Engineer: The target is a bacterial cystathionine beta-lyase: MNVLSMHALIGAYSSDGRVWMEELKKVLESNINLVYSFFQNEVQGVSLRKPEGTYVVVPNFENWCKVHGRTFDELLRSGVEVGVLWRDGRQFHIPYGIRLALGLPTQKLEEVLHRLKQYVL

The starting binder is a nanobody, numbered sequentially along its chain: QVQLQESGGGLVQAGGSLRLSCAASGTIISHLFMGWYRQAPGKERELVASILIVSPIKYADSVKGRFTISRDNAKNTVYLQMNSLKPEDTAVYYCAVQKVDIEGDGELKTYWGQGTQVTVSS

In silico complex, binder last:
Amino acid sequence: MNVLSMHALIGAYSSDGRVWMEELKKVLESNINLVYSFFQNEVQGVSLRKPEGTYVVVPNFENWCKVHGRTFDELLRSGVEVGVLWRDGRQFHIPYGIRLALGLPTQKLEEVLHRLKQYVL
Amino acid sequence: QVQLQESGGGLVQAGGSLRLSCAASGTIISHLFMGWYRQAPGKERELVASILIVSPIKYADSVKGRFTISRDNAKNTVYLQMNSLKPEDTAVYYCAVQKVDIEGDGELKTYWGQGTQVTVSS
Repeated sequence: MNVLSMHALIGAYSSDGRVWMEELKKVLESNINLVYSFFQNEVQGVSLRKPEGTYVVVPNFENWCKVHGRTFDELLRSGVEVGVLWRDGRQFHIPYGIRLALGLPTQKLEEVLHRLKQYVL
Repeated sequence: QVQLQESGGGLVQAGGSLRLSCAASGTIISHLFMGWYRQAPGKERELVASILIVSPIKYADSVKGRFTISRDNAKNTVYLQMNSLKPEDTAVYYCAVQKVDIEGDGELKTYWGQGTQVTVSS
């Protein structure tokens, strides 16, 4: 995730910037709810920790890999192959975690989760 | 405060139809998990239908082809159209929404309406 890009977006503190910040907050809240509900209701074997900050989520696929007989590398690659921009959590010391950025339009996140449901999970 | 208000229940003869409504306030439901559940006397609450935009709509096997869930985002309302009703559909029907308590404990929570009675006579 590009933290500087998010800080640049947040740095507009004018009255117009307050409206923009309110809209960004709504998008991030919608994205959090969509992701958590998706992994709770549409996929088995994936756990999510409480959100820390509103920009990323790191679902843990350990049980999913076990139940489906898939390696973590196979899972990670399969999402990339269908155009999902998700990142290996091992780089951040989270084995079996994959980072999903939430700083995108909700419609784009819908597309990501649809591809994951249809082709990967 | 998330609040759900169900309406549209009542008494109907077998083969009839009812449309349940669930108006939400305190949150925008367009990207939230919404479900209709029912609980007959002496039975556990069961999922009847659910909607989440990134997944196919789900129905319990016992209602497939007869019930339709839909959402009107402009009215912040979810509906359950119930056709070809049978006596075994008699139950209290509950609307539910799932939302992460972002400002609280960060847990995904289920919020329930008070329920609406549906009674199907033979």

Analyst: Every structure and outcome here comes from computation, not experiment.

Engineer: Rank histidine 31 to leucine against the starting design: which is predicted to bind more strongly?

Analyst: The starting design, by far. Its His31, in CDR1, hydrogen bonds to the target's Ser30 and Glu110 and rests against Thr106. Leucine cannot make those bonds, which may be why the variant has no reliable pose.

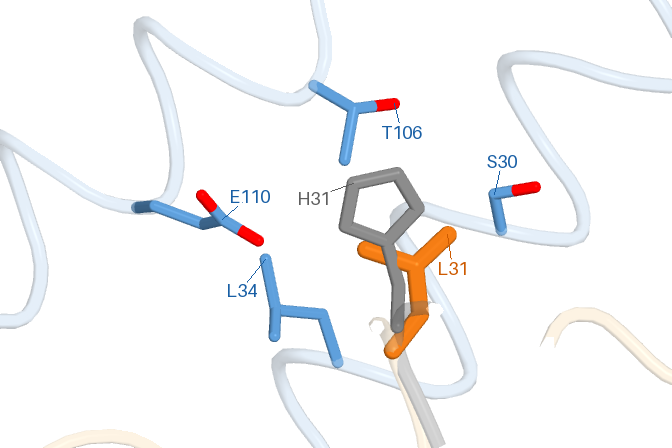
Histidine 31 to leucine, with the old side chain gray, the new one orange, and target Ser30, Leu34, Thr106 and Glu110 blue. In every panel, a dashed line is a polar contact in that particular model; only those that persist from model to model count as bonds in the text.

Engineer: Does leucine 32 to asparagine improve predicted binding?

Analyst: No, it declines sharply. The binder's Leu32, also in CDR1, lies against the target's Asn33. The variant cannot be placed with confidence; perhaps a smaller, polar side chain supports that contact poorly.

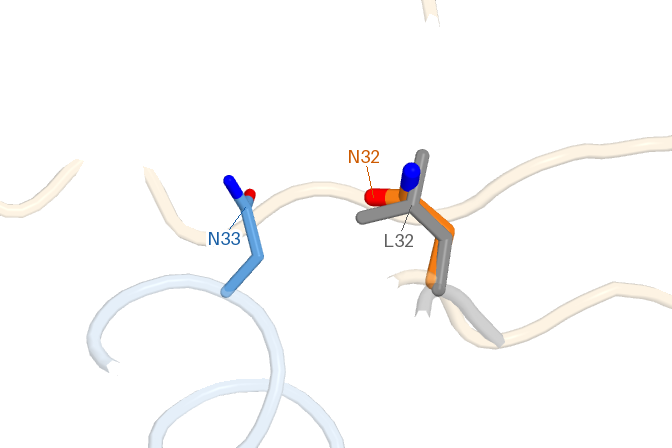
Leucine 32 to asparagine near target Asn33, with the variant laid onto the earlier pose.

Engineer: What happens to affinity with glutamine 98 to threonine?

Analyst: Predicted affinity falls steeply. The binder's Gln98, in CDR3, hydrogen bonds to the target's Asn41. Threonine is polar but may be too short to reach, and the variant's placement is uncertain.

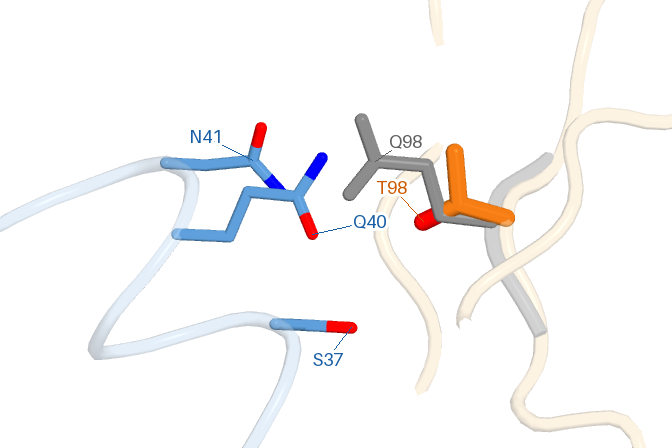
Glutamine 98 to threonine near target Ser37, Gln40 and Asn41.

Engineer: What's leucine 108 to tyrosine likely to do to predicted binding?

Analyst: Likely diminish it greatly. Leu108 in the binder's CDR3 nestles against the target's Tyr36 and Gln40. A long, flat ring may not fit there, though no dependable pose emerges to confirm that.

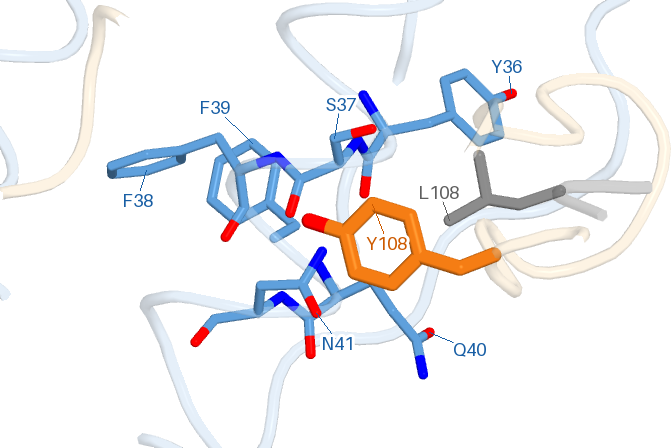
Leucine 108 to tyrosine near target Tyr36 and Gln40, with the variant laid onto the earlier pose.

Engineer: Does the isoleucine 53 to tryptophan variant show enhanced affinity?

Analyst: No, predicted affinity is comparable. The binder's Ile53, in CDR2, touches the target's Glu110. Tryptophan keeps that contact and adds a hydrogen bond to it, while binder Glu103 is no longer close to the like-charged target Glu29. Both sound helpful but bring no clear gain, so isoleucine stays.

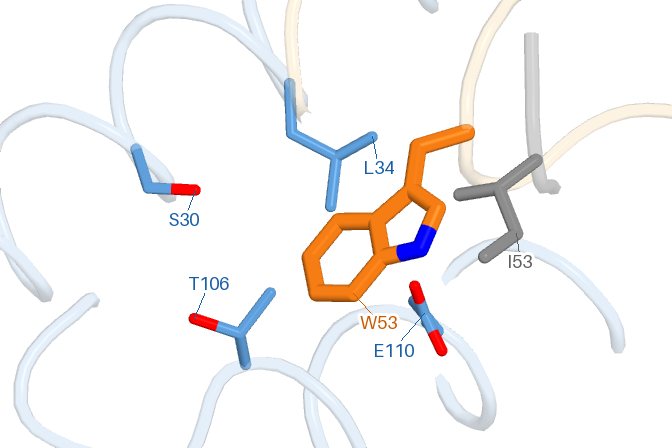
Isoleucine 53 to tryptophan near target Leu34, Thr106 and Glu110.

Engineer: Rank leucine 108 to valine against the running best.

Analyst: The running best, still the starting design, is predicted to be far stronger. Valine may fall short of the target's Tyr36 and Gln40, and its pose is unreliable. With both larger and smaller replacements losing, this spot seems to favor leucine's size and shape.

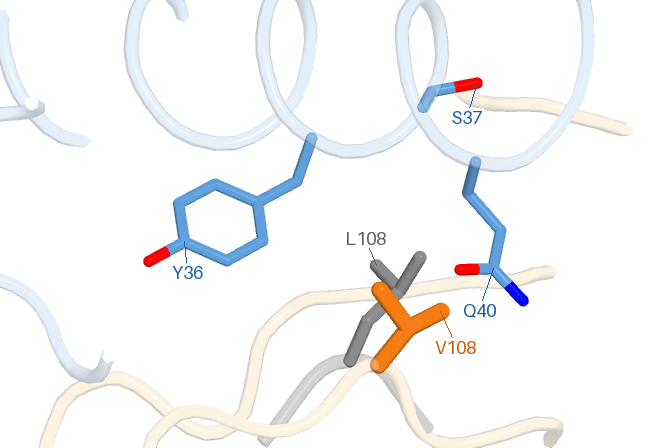
Leucine 108 to valine near target Tyr36, Ser37 and Gln40.

Engineer: Is binding improved by glutamine 98 to arginine?

Analyst: No, it is predicted to decline. Arginine can donate hydrogen bonds, but it is longer and charged, and may be a poor substitute for the amide that meets the target's Asn41. No trustworthy pose shows where it goes.

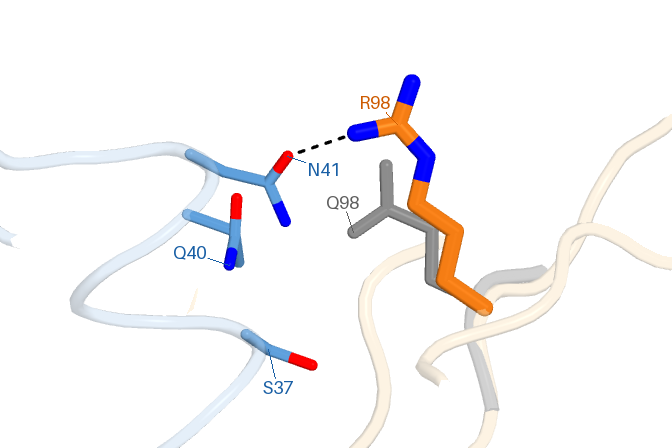
Glutamine 98 to arginine near target Ser37, Gln40 and Asn41.

Engineer: What happens to affinity when leucine 32 to isoleucine is introduced?

Analyst: Computed affinity falls. Isoleucine still touches the target's Asn33, but CDR2's contacts rearrange. Binder Ile53 trades target Glu110 for Leu34, and the backbones of binder Ile53 and Val54 bond to target Glu42. Binder Leu52 loses target Ser37, and binder Lys58 loses its bond to the backbone of target Asn41. Given the asparagine result too, leucine's shape may matter here, beyond being nonpolar.

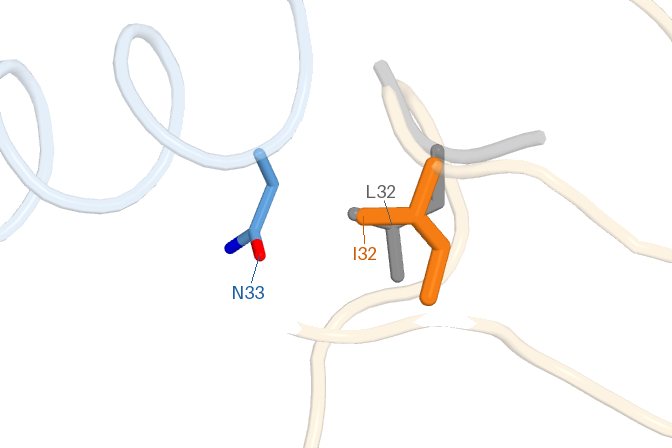
Leucine 32 to isoleucine near target Asn33.

Engineer: What's glutamine 98 to isoleucine likely to do?

Analyst: It is expected to weaken binding considerably. A hydrocarbon side chain cannot replace the hydrogen bond to the target's Asn41, and the binder's position becomes uncertain.

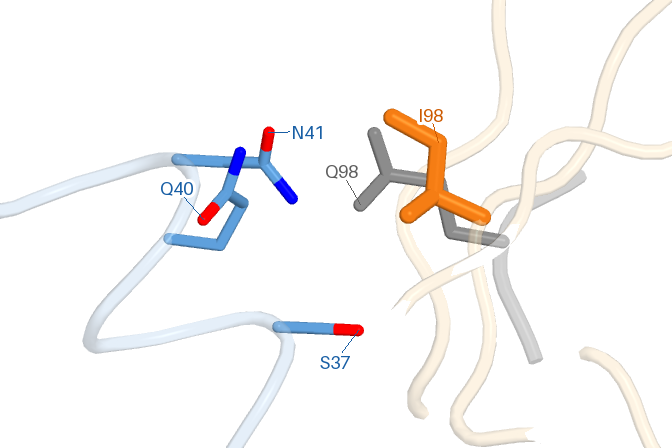
Glutamine 98 to isoleucine near target Ser37, Gln40 and Asn41.

Engineer: Does glutamine 98 to tyrosine enhance affinity over the running best?

Analyst: No, modelled affinity is diminished. The binder takes a different pose, with its Tyr98 against the target's Met21 and Leu24 instead of bonded to Asn41. All the replacements here lose, suggesting that glutamine's reach and neutral amide matter together.

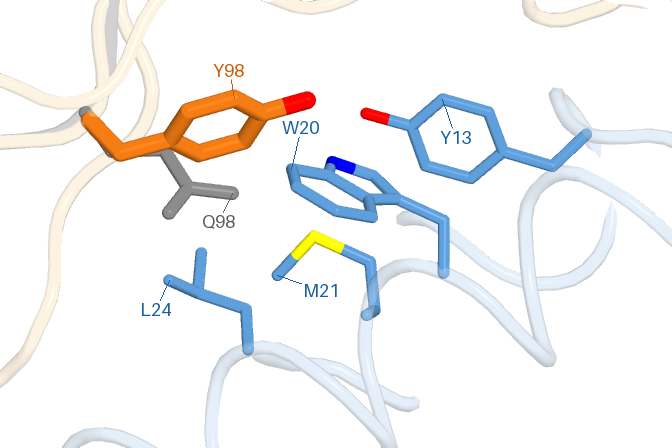
Glutamine 98 to tyrosine near target Met21 and Leu24, with the old binder laid onto the new pose.

Engineer: Which is predicted to bind more strongly, phenylalanine 33 to tyrosine or the running best?

Analyst: The variant is modelled as stronger and becomes the running best. Either ring at this CDR1 position leans on the target's Asn41. A hydroxyl may suit that polar neighbor, but no new hydrogen bond appears, so the contacts leave the gain unexplained.

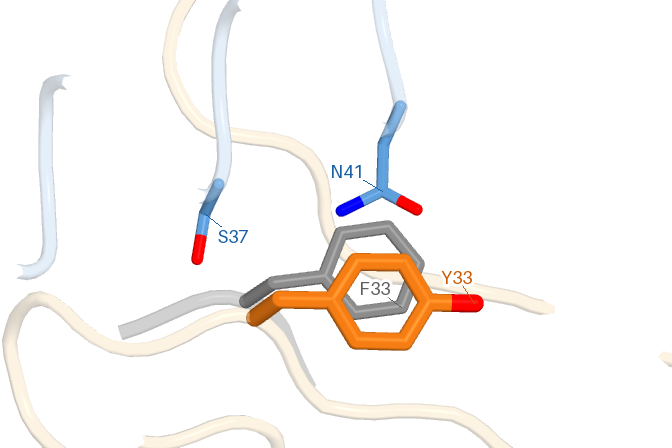
Phenylalanine 33 to tyrosine near target Ser37 and Asn41.

Engineer: With that tyrosine in place, does leucine 52 to asparagine improve binding?

Analyst: No, predicted binding declines greatly. In the running best, CDR2's Leu52 touches the target's Glu42, and asparagine does too. Elsewhere, binder Gly104 gains a backbone hydrogen bond to target Lys50, while binder Val100 loses target Pro51. Reduced nonpolar surface may be the cost, though these small shifts hardly explain its size.

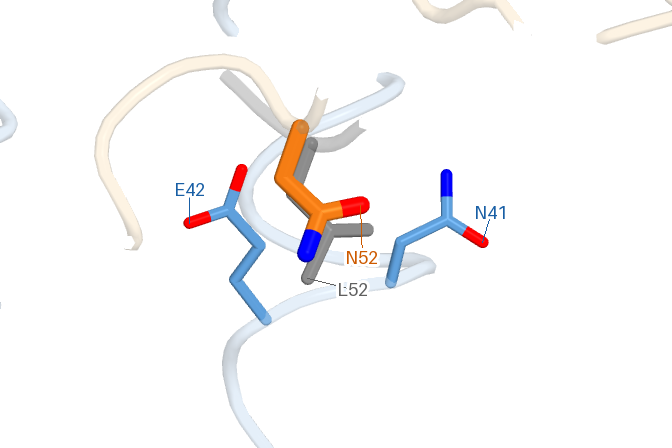
Leucine 52 to asparagine near target Asn41 and Glu42.

Engineer: What happens to affinity with serine 30 to arginine in the binder?

Analyst: Predicted affinity rises, and this mutation is carried forward. Neither side chain at this CDR1 position makes a consistent contact with the target. A longer-range charge effect or a change in the loop is possible, but the contacts offer no explanation.

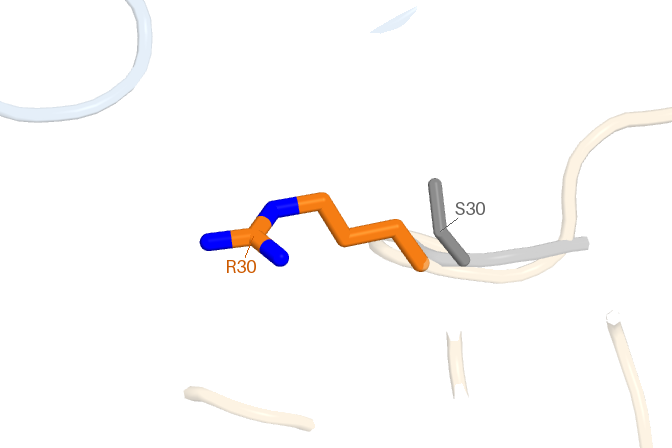
Serine 30 to arginine, with no target residue close enough to be drawn.

Engineer: What's valine 54 to leucine likely to do to computed binding?

Analyst: Likely reduce it substantially. Val54, in the binder's CDR2, sits against the target's Phe38, Leu113 and His114. Leucine keeps Phe38 and Leu113 and gains a backbone hydrogen bond to target Glu42, but loses His114. Binder His31 also loses target Leu34. The longer side chain may push the binder out of a close fit.

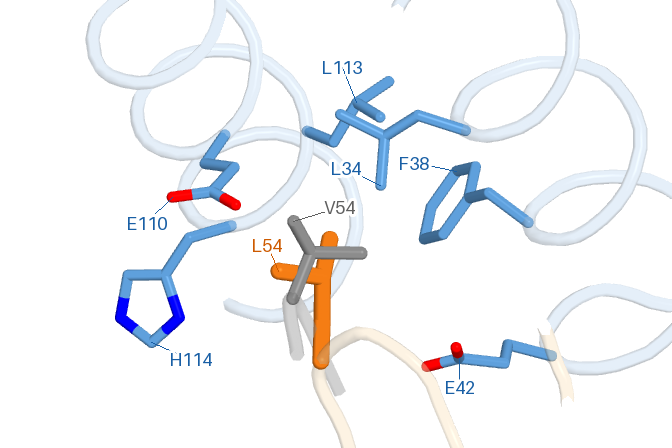
Valine 54 to leucine near target Phe38, Glu42, Leu113 and His114.

Engineer: Does tyrosine 33 to phenylalanine enhance affinity, now that the binder has Arg30?

Analyst: No, computed affinity is diminished, so tyrosine stays. The ring still meets the target's Asn41, but binder His31 loses target Leu34. This reversal agrees with the earlier step, and the hydroxyl may help seat CDR1.

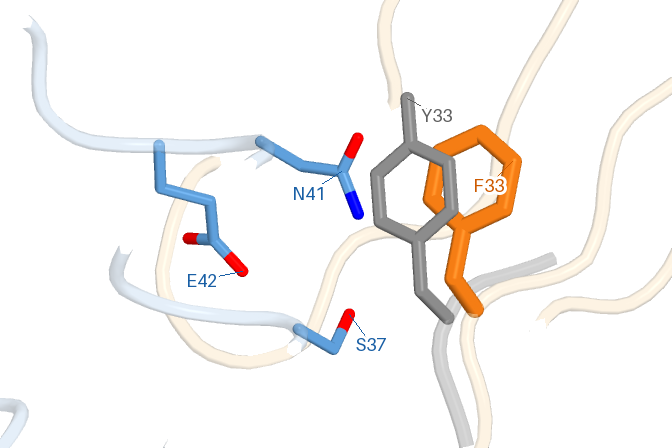
Tyrosine 33 to phenylalanine near target Ser37, Asn41 and Glu42.

Engineer: Rank proline 56 to leucine against the running best.

Analyst: The variant is predicted to be stronger and takes over as the running best. Pro56, in CDR2, has no lasting target contact, whereas leucine reaches the target's Phe38, Glu42 and Lys117. Binder Ser55 now touches and hydrogen bonds to target His114, and binder Tyr33 gains target Ser37, although binder Val54 loses target Phe38 and Leu113. Leucine plausibly covers the aromatic ring and the charged side chains' carbon stems, and removing proline may let the loop adjust.

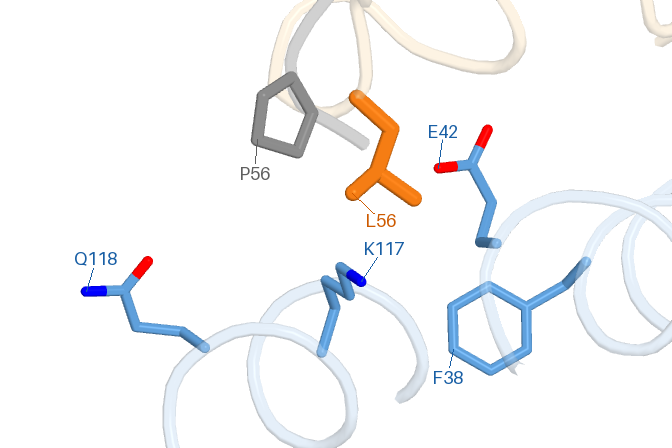
Proline 56 to leucine near target Phe38, Glu42 and Lys117.

Engineer: Does isoleucine 102 to phenylalanine improve binding?

Analyst: No, predicted binding is on a par, so isoleucine stays. Both side chains at this CDR3 position lie against the target's Glu29 and Ile32. Binder Asp105 gains a backbone hydrogen bond to target Lys50, and binder Glu103 no longer sits near the like-charged target Glu29, but binder Val100 loses target Ile32 and Tyr36. These changes may cancel out.

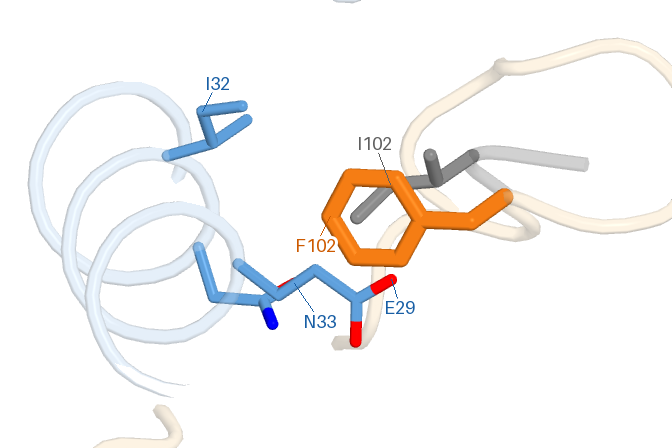
Isoleucine 102 to phenylalanine near target Glu29, Ile32 and Asn33.

Engineer: Which design is best overall?

Analyst: The one combining phenylalanine 33 to tyrosine, serine 30 to arginine and proline 56 to leucine. It is predicted to bind far better than the start, with a confidently modelled interface.

Its sequence is: QVQLQESGGGLVQAGGSLRLSCAASGTIIRHLYMGWYRQAPGKERELVASILIVSLIKYADSVKGRFTISRDNAKNTVYLQMNSLKPEDTAVYYCAVQKVDIEGDGELKTYWGQGTQVTVSS

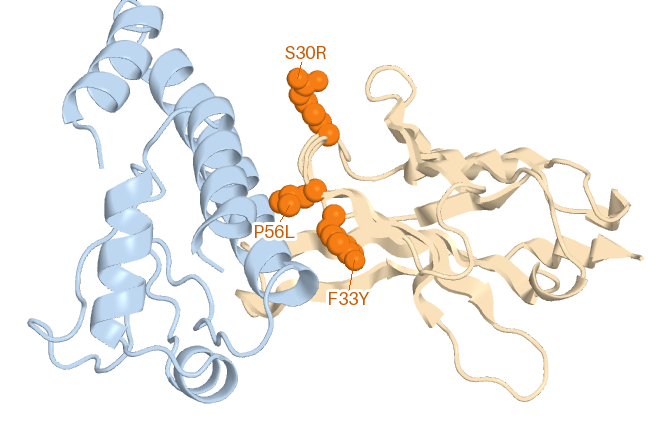
The final complex, with the target pale blue, the binder pale orange and the side chains that differ from the start as orange spheres.

Engineer: So what does this target want from a binder?

Analyst: The predictions favor well-placed polar groups and closely fitted nonpolar side chains across a mostly helical site. The binder's main polar anchors appear to be His31, bonded to target Glu110, and Gln98, bonded to target Ser37 and Asn41. Binder Lys58, Glu103 and Glu107 form salt bridges with target Glu42, Lys25 and Lys50 respectively, though no step tests them.

Leucine is favored at binder position 32 against target Asn33, at 52 against target Leu34, Ser37 and Phe38, at 56 against target Phe38, Glu42 and Lys117, and at 108 against target Tyr36 and Gln40. Binder Val100, also untested, fits among target Ile32, Asn33, Tyr36 and Pro51. In CDR1, Tyr33 and Arg30 are preferred, for less certain reasons. Binder positions 53 and 102 accept larger aromatic residues without clear benefit.

The predictions argue against replacing the binder's Gln98, making its position 31 nonpolar, putting asparagine at 32 or 52, or resizing 108. Even conservative swaps, such as isoleucine at 32 or leucine at 54, can lower predicted binding despite adding hydrogen bonds.